User: What surface does this nanobody cover on its target, the glucose-specific phosphotransferase enzyme IIA component from Bacillota?

Target: MFKGLFGKKEKNNKLYAPLKGEAVLLENIEDPMFSQKILGDGIAIEPSEGKVYSPADGTVSMIADTLHAIGISTPDGLELLIHIGMDTVALKGEGYTPKVKAGDSVKKGDLLMEFDMDFIKGKGYSCVTPMIVTNMDDIKGVTPHAGAAVPGETVVVEYEK

Starting nanobody: QVQLVESGGGLVQPGGSLRLSCAASGFSISKSLMTWVRQAPGKGPEWIAVIYRKKALIRTDSTKGRFTISRDNAKNTLYLQMTSLKPEDTALYYCAKISIFNEPFEYRGPGTQVTVSS

The predicted pose of the binder on its target:
């Protein structure tokens, strides 16, 4: 019997890797705004590719004017921030190519943004990308899962309502 | 209209204490990323403390343990409690609302002067 192996997998309280690479715990990244979880809890990806995919079904709630950050709202009320790189607001949109706009419906694994990793690193910026649940007051908590990350396949965050 | 108005600055002796207030209108501070910034003459702005929902952080080592950020959501007012003040704390102090998407400062107040001198 597979009850313990497959029980309760019907809950869709999972966030999939938004980038290909290595998922790392927020407390291990340098910027204290993320590592001390001021903006919320979640995970970060050290990307191997310059592509950002939706971690869940939902709606694009916001794209930063400087294109370095994307907001996603899930149907069950989760508000996500994907912050592409560290201190990258300073690039003023250079190196980023959006593939969606605010208001668009997206599915898990849909391409949201392309970014030029060589350009960003060449300007002296890290490409480490936090994915944050910003409305932690509305949920009980998150469980991050570090390790190899494959967009649309690897669960990197589970949350509890 | 979004407005931020600081108060509580003034002249204080070294070792003294002050409590700065920042009254906000036109938005709710309870769900906003709020910060205290100081700027000494001839220097750039220094982010000293942030608060977002239930989390707070003192960003600078020189103020850690001496400054505390807090807020009263019912009064829509942000506070900076300062103790053990030193002459190097002399600066214009202002509060600001930061967008987590469109940094750096979405709105700021005019500031309140803190002068630490004998």
């Amino acid at each position: 019997m597979f009850k313990g192996l497959f029980g309760k997998k019907e809950k869709n309280n999972k966030l999939y890797a938004p980038l290909k690479g290595e998922a790392v715990l927020l407390e291990n990244i340098e910027d204290p705004m993320f590592s001390q979880k001021i903006l919320g809890d979640g995970i970060a990806i050290e990307p191997s590719e310059g592509k950002v995919y939706s971690p869940a079904d939902g709606t694009v709630s916001m794209i930063a004017d400087t294109l370095h950050a994307i907001g996603i709202s899930t149907p069950d009320g989760l508000e996500l921030l994907i912050h592409i790189g560290m201190d990258t607001v300073a690039l003023k949109g250079e190196g980023y190519t959006p593939k969606v706009k605010a208001g668009d419906s997206v599915k898990k694994g849909d391409l949201l943004m392309e970014f030029d990793m060589d350009f960003i690193k060449g300007k002296g910026y890290s490409c480490v990308t936090p994915m944050i649940v910003t409305n932690m007051d509305d949920i009980k908590g998150v469980t991050p899962h570090a390790g190899a990350a494959v967009p649309g396949e690897t669960v990197v965050v589970e949350y509890e309502k | 209209q979004v407005q931020l108005v600081e108060s509580g600055g003034g002249l204080v002796q070294p070792g003294g204490s002050l409590r700065l207030s920042c009254a906000a209108s036109g938005f709710s501070i309870s769900k906003s990323l709020m910060t205290w910034v100081r700027q000494a003459p001839g220097k750039g702005p220094e982010w000293i403390a942030v608060i977002y929902r239930k989390k707070a952080l003192i960003r600078t080592d020189s103020t850690k343990g001496r400054f505390t950020i807090s807020r009263d959501n019912a009064k829509n007012t942000l506070y900076l409690q300062m103790t053990s003040l030193k002459p190097e704390d002399t600066a214009l102090y202002y509060c600001a609302k930061i967008s987590i998407f469109n940094e750096p400062f979405e709105y700021r107040g005019p500031g309140t002067q803190v002068t630490v001198s004998s």

Expert: It covers two hydrophobic patches on the target, one around Met33, Ile38 and Leu39, the other around Met62, Ala69 and Leu81, plus a polar edge from Thr134 to Asp137. All structures and binding effects here are model predictions, so experiments might show otherwise. Numbering runs sequentially along each chain, not by an antibody scheme.

User: How does a design with Lys54Gly and Leu57Glu, both in CDR2, rank against the start?

Expert: Far below it in predicted binding. Lys54 rests against target Asp137, and Leu57 against target Pro32 and Ile38. The variant cannot be placed reliably, so its contacts are unknown, though a charge probably suits that nonpolar pair poorly.

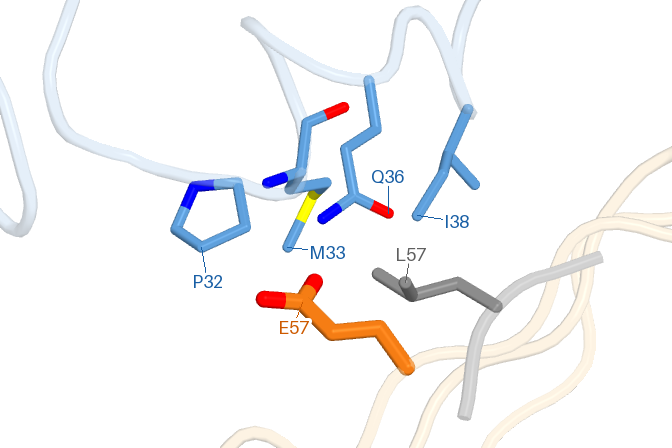
Leu57Glu, with the old side chain gray, the new one orange, and target Pro32, Met33, Gln36 and Ile38 blue. These views use one predicted model apiece and draw its polar contacts as dashes; only those that persist from model to model count as bonds in the text.

User: How does Asn102His in CDR3 affect the favorability of binding?

Expert: It is predicted to stay about the same. Asn102 has no steady partner, histidine only grazes target Asp65 and Val89, and binder Leu33 loses target Met33. The start remains the working design.

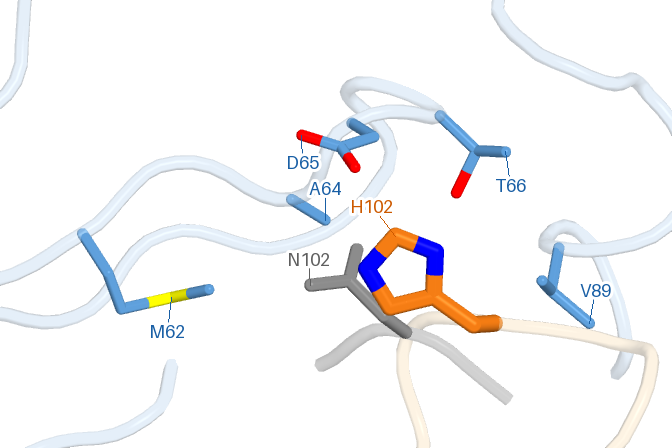
Asn102His near target Asp65, Thr66 and Val89.

User: Would Tyr52Glu with Leu57Asn loosen the binder's hold?

Expert: Yes, the predicted hold is much looser. In CDR2, Tyr52 lies against target Ile38 and Leu39 and hydrogen-bonds to the Thr134 backbone. No dependable pose emerges, but both swaps plausibly strip hydrophobic cover from target Ile38.

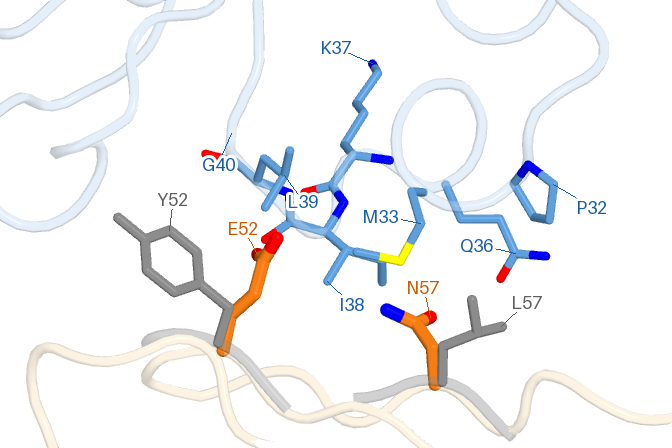
Tyr52Glu and Leu57Asn laid onto the earlier pose, near target Pro32, Ile38 and Leu39.

User: Where does Tyr52His with Ile100Arg rank?

Expert: Below the working design in computed binding. His52 keeps target Ile38 and Leu39, but its hydrogen bond goes to the backbone of Ile38 instead of Thr134. In CDR3, Ile100 sits against target Leu39, whereas arginine merely brushes Leu39, Met62 and Leu81. Packing on target Asn135 and Asp137 also suffers. Either swap could be responsible.

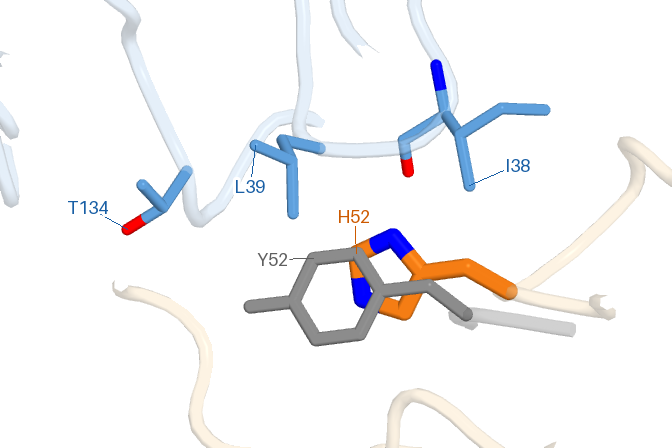
Tyr52His beside target Ile38, Leu39 and Thr134.

User: What do Leu33Tyr and Lys55Leu do to the favorability of binding?

Expert: It is predicted to fall. Leu33 in CDR1 touches target Met33 and Leu39, and Lys55 in CDR2 leans on target Ile38. Tyrosine may be too bulky here, but the variant's placement is too uncertain to tell.

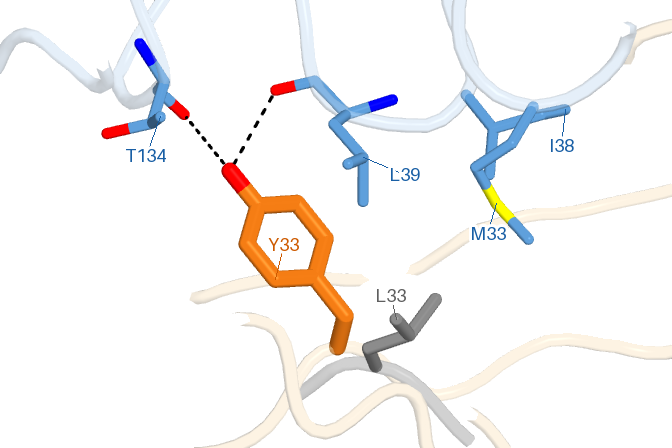
Leu33Tyr beside target Met33, Ile38 and Leu39.

User: Would Asn102Asp with Glu103Asp loosen the hold?

Expert: No, the modelled hold tightens, and this becomes the working design. Position 102, previously unpartnered, hydrogen-bonds to target His83, while 103 trades packing on target Val89 for a hydrogen bond to Thr66. Short carboxylates seem to suit these polar groups, though neither swap earns the credit alone.

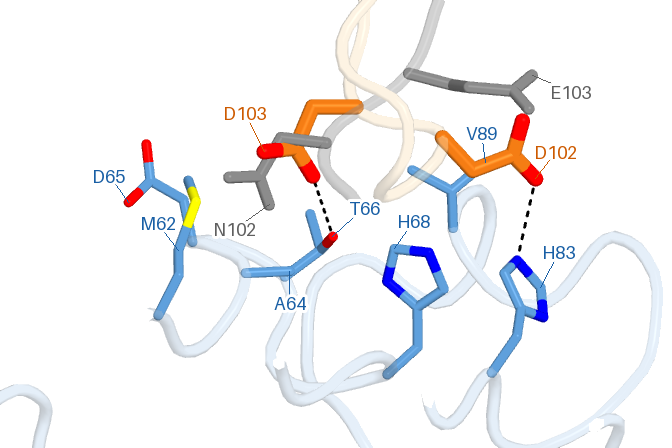
Asn102Asp and Glu103Asp near target Thr66, His83 and Val89, with the old binder laid onto the new pose.

User: How does Arg59Met with Asp103Tyr rank?

Expert: About level in predicted binding, so neither is kept. In CDR2, position 59 loses its faint touch on target Met33. Tyr103 gives up the bond to target Thr66 and skims Met33, while binder Asp102 nears the like-charged target Asp65. The contacts don't explain why this costs so little.

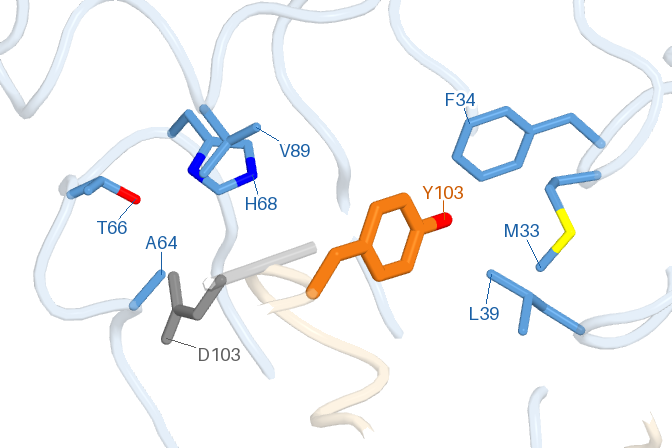
Asp103Tyr near target Met33, Thr66 and His68.

User: How does Lys54Leu affect the favorability of binding?

Expert: It goes up in the prediction, and the swap is kept. Lysine touches only target Asp137, whereas leucine also reaches Met136. The added nonpolar contact probably matters more than a positive charge at this position.

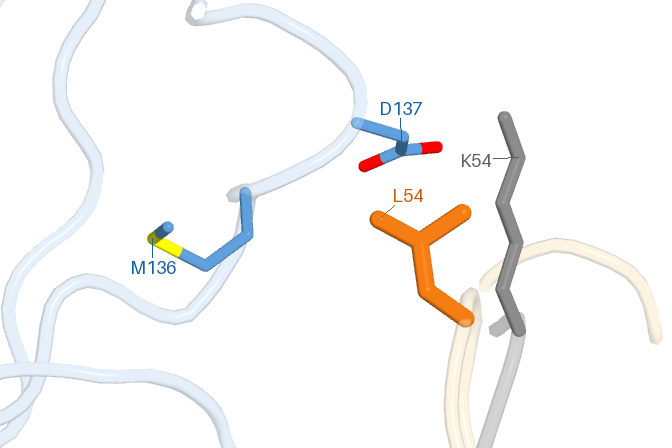
Lys54Leu beside target Met136 and Asp137.

User: Would Leu54Lys with Glu106Ile weaken the hold?

Expert: Yes, it is expected to weaken greatly. Position 54 lets go of target Met136 and Asp137, while 106 in CDR3, previously free, meets target Val89. The pose shifts, separating binder Val50 from target Met33 and costing binder Arg53 its bond to target Thr134 and its contact with Asn135. The new contact apparently cannot repay those losses.

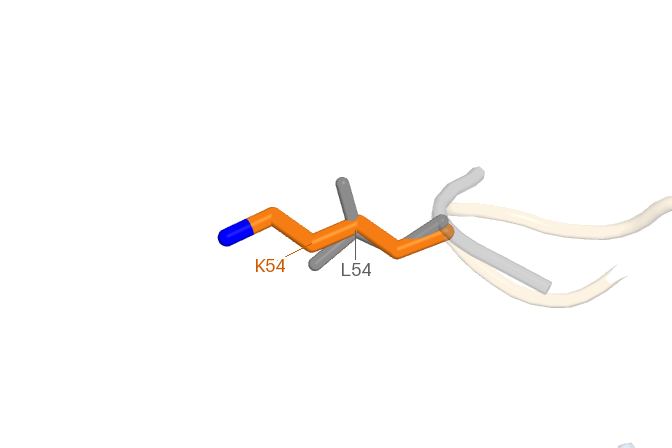
Leu54Lys, with the old binder laid onto the new pose and no target residue near enough to draw.

User: Where does Leu57Phe rank?

Expert: Far below the working design in predicted binding. Leucine fits against target Pro32 and Ile38, and phenylalanine yields no trustworthy pose. Both are hydrophobic, so size or shape probably matters too.

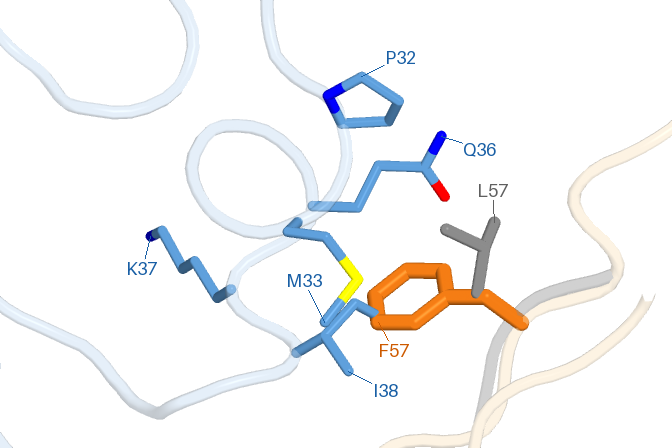
Leu57Phe laid onto the earlier pose, near target Pro32, Gln36 and Ile38.

User: How favorable is binding with Tyr52Asn and Asp102Thr?

Expert: Much less favorable, by prediction. In the working design, Tyr52 covers target Ile38, Leu39 and Thr134, and Asp102 now rests on target Val89. The variant's contacts are unresolved. Losing the broad ring is a plausible cause, but threonine may contribute.

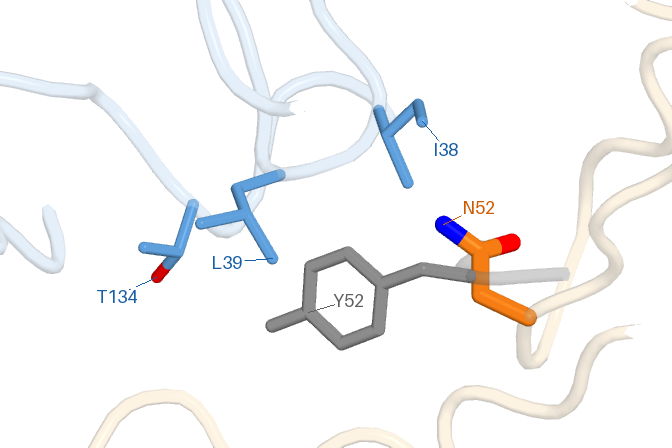
Tyr52Asn beside target Ile38, Leu39 and Thr134.

User: Would Leu57Glu alone loosen the hold?

Expert: Yes, the computed hold loosens sharply. Glutamate keeps target Ile38 but loses Pro32. Binder Val50 slides from target Met33 to Ile38, binder Lys55 picks up target Lys37, and binder Ile100 leaves target Thr134. This swap needs no change at 54 to do harm, probably because it puts a charge against nonpolar surface.

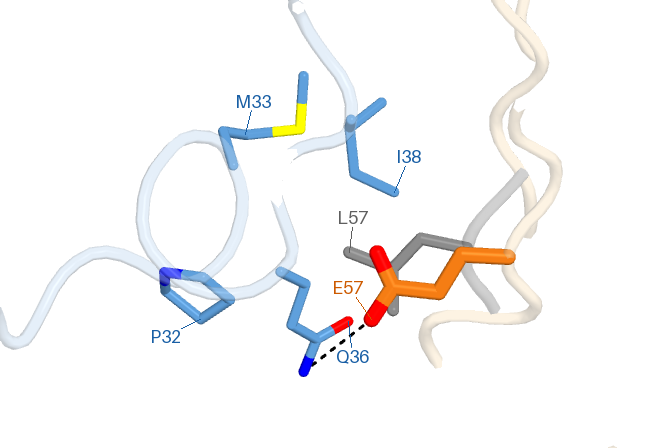
Leu57Glu near target Pro32, Met33 and Ile38.

User: How does Leu57Lys with Phe101Tyr rank?

Expert: Below the working design in modelled binding. Lys57 keeps target Ile38 and exchanges Pro32 for a hydrogen bond to Gln36. In CDR3, Phe101 nestles among target Met62, Ala64, Ala69, Ile70, Gly71 and Leu81, its backbone bonding to His68. Tyrosine retains only Met62, Gly71 and Leu81. Its hydroxyl may fit this pocket poorly, though the two effects cannot be separated.

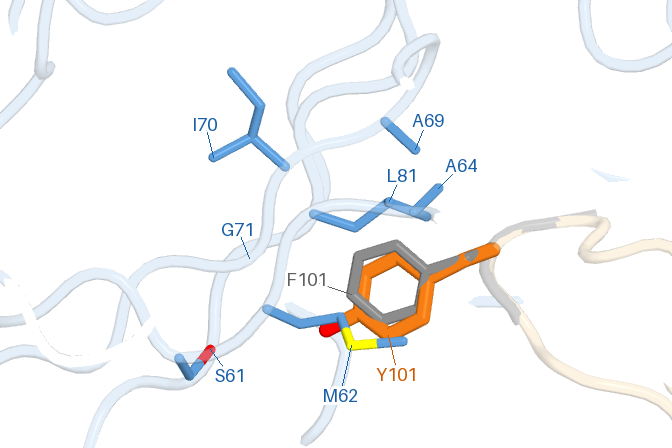
Phe101Tyr among target Met62, Ala69, Gly71 and Leu81.

User: What do Asp102Asn and Pro104Glu do to the favorability of binding?

Expert: It is predicted to rise, and both carry forward. Asn102 leaves target Val89 and hydrogen-bonds to the Asp65 backbone, while binder Asp103 gains bonds to target His68 and His83 and contact with Val89. Pro104 has no steady partner, and its replacement sits near target Asp65, a potential repulsion. A better-seated CDR3 may outweigh that.

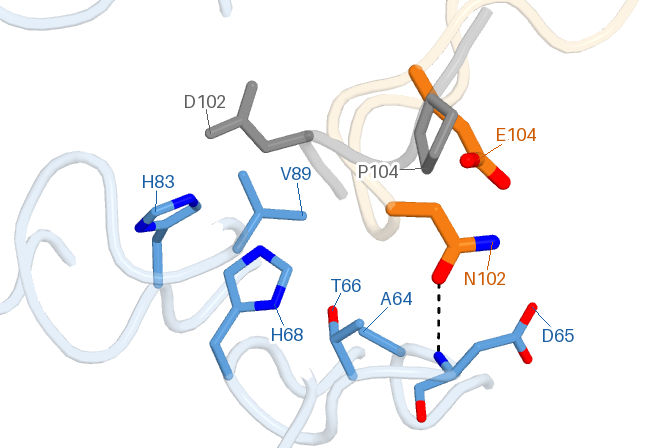
Asp102Asn and Pro104Glu near target Asp65, His68 and His83.

User: Would Ser99Asp with Asp103Glu loosen the hold?

Expert: No, it is predicted to tighten, and both CDR3 swaps join the working design. Position 99 has no steady contact before or after, and Glu103 keeps the same target partners: His68, His83 and Val89. Binder Phe101 picks up target Ala69, but the contacts otherwise explain little.

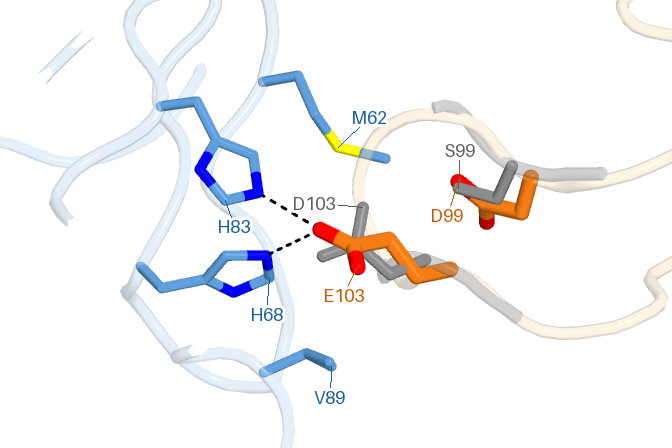
Asp103Glu and Ser99Asp with target Met62, His68, His83 and Val89.

User: Where does Lys55Phe rank?

Expert: Below the working design in predicted binding, so lysine stays. Lysine touches target Ile38, and phenylalanine adds Lys37 and Met136. That wider contact doesn't explain the decline, and shows that touching more need not help.

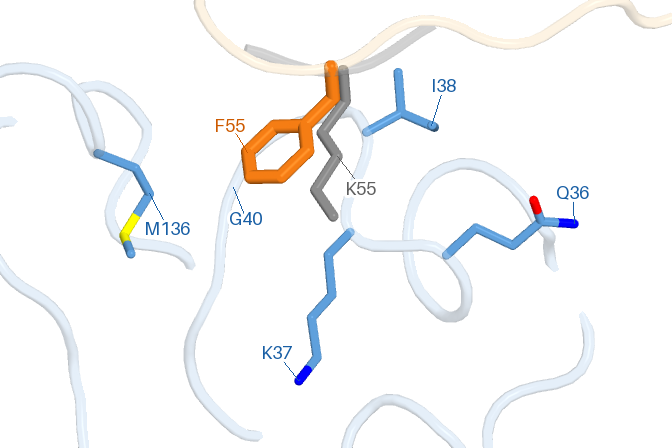
Lys55Phe near target Lys37, Ile38 and Met136.

User: Which design is best overall?

Expert: The current working design, with a confidently modelled interface and predicted binding far better than the start's: QVQLVESGGGLVQPGGSLRLSCAASGFSISKSLMTWVRQAPGKGPEWIAVIYRLKALIRTDSTKGRFTISRDNAKNTLYLQMTSLKPEDTALYYCAKIDIFNEEFEYRGPGTQVTVSS

Its net changes are Lys54Leu, Ser99Asp and Pro104Glu. Asn102 and Glu103 are the starting residues again, yet make new hydrogen bonds, which suggests that their neighbors alter how the loop sits.

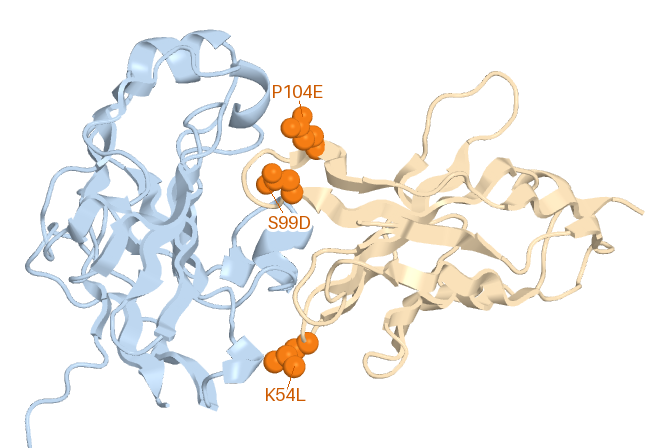
The whole complex, with the target pale blue, the binder pale orange and side chains that differ from the start as orange spheres.

User: What does this target want from a binder?

Expert: The predictions favor closely fitted hydrophobic side chains on both patches: binder Leu33, Val50, Tyr52, Leu57 and Ile100 over target Met33, Ile38 and Leu39, and binder Phe101 in the pocket by target Met62 and Leu81. At the edge, they favor leucine at 54 against target Met136, beside binder Arg53, which bonds to the target's Thr134 backbone and forms a salt bridge with Asp137. In CDR3, they favor Asn102 at the target's Asp65 backbone and a carboxylate at 103 facing target His68 and His83.

The clearest things to avoid are glutamate or phenylalanine at 57 and phenylalanine at 55, each predicted to weaken binding alone. Replacing binder Tyr52 with smaller polar residues also looks unfavorable, as do Leu33Tyr, Ile100Arg, Phe101Tyr and Glu106Ile, though that evidence comes only from paired swaps.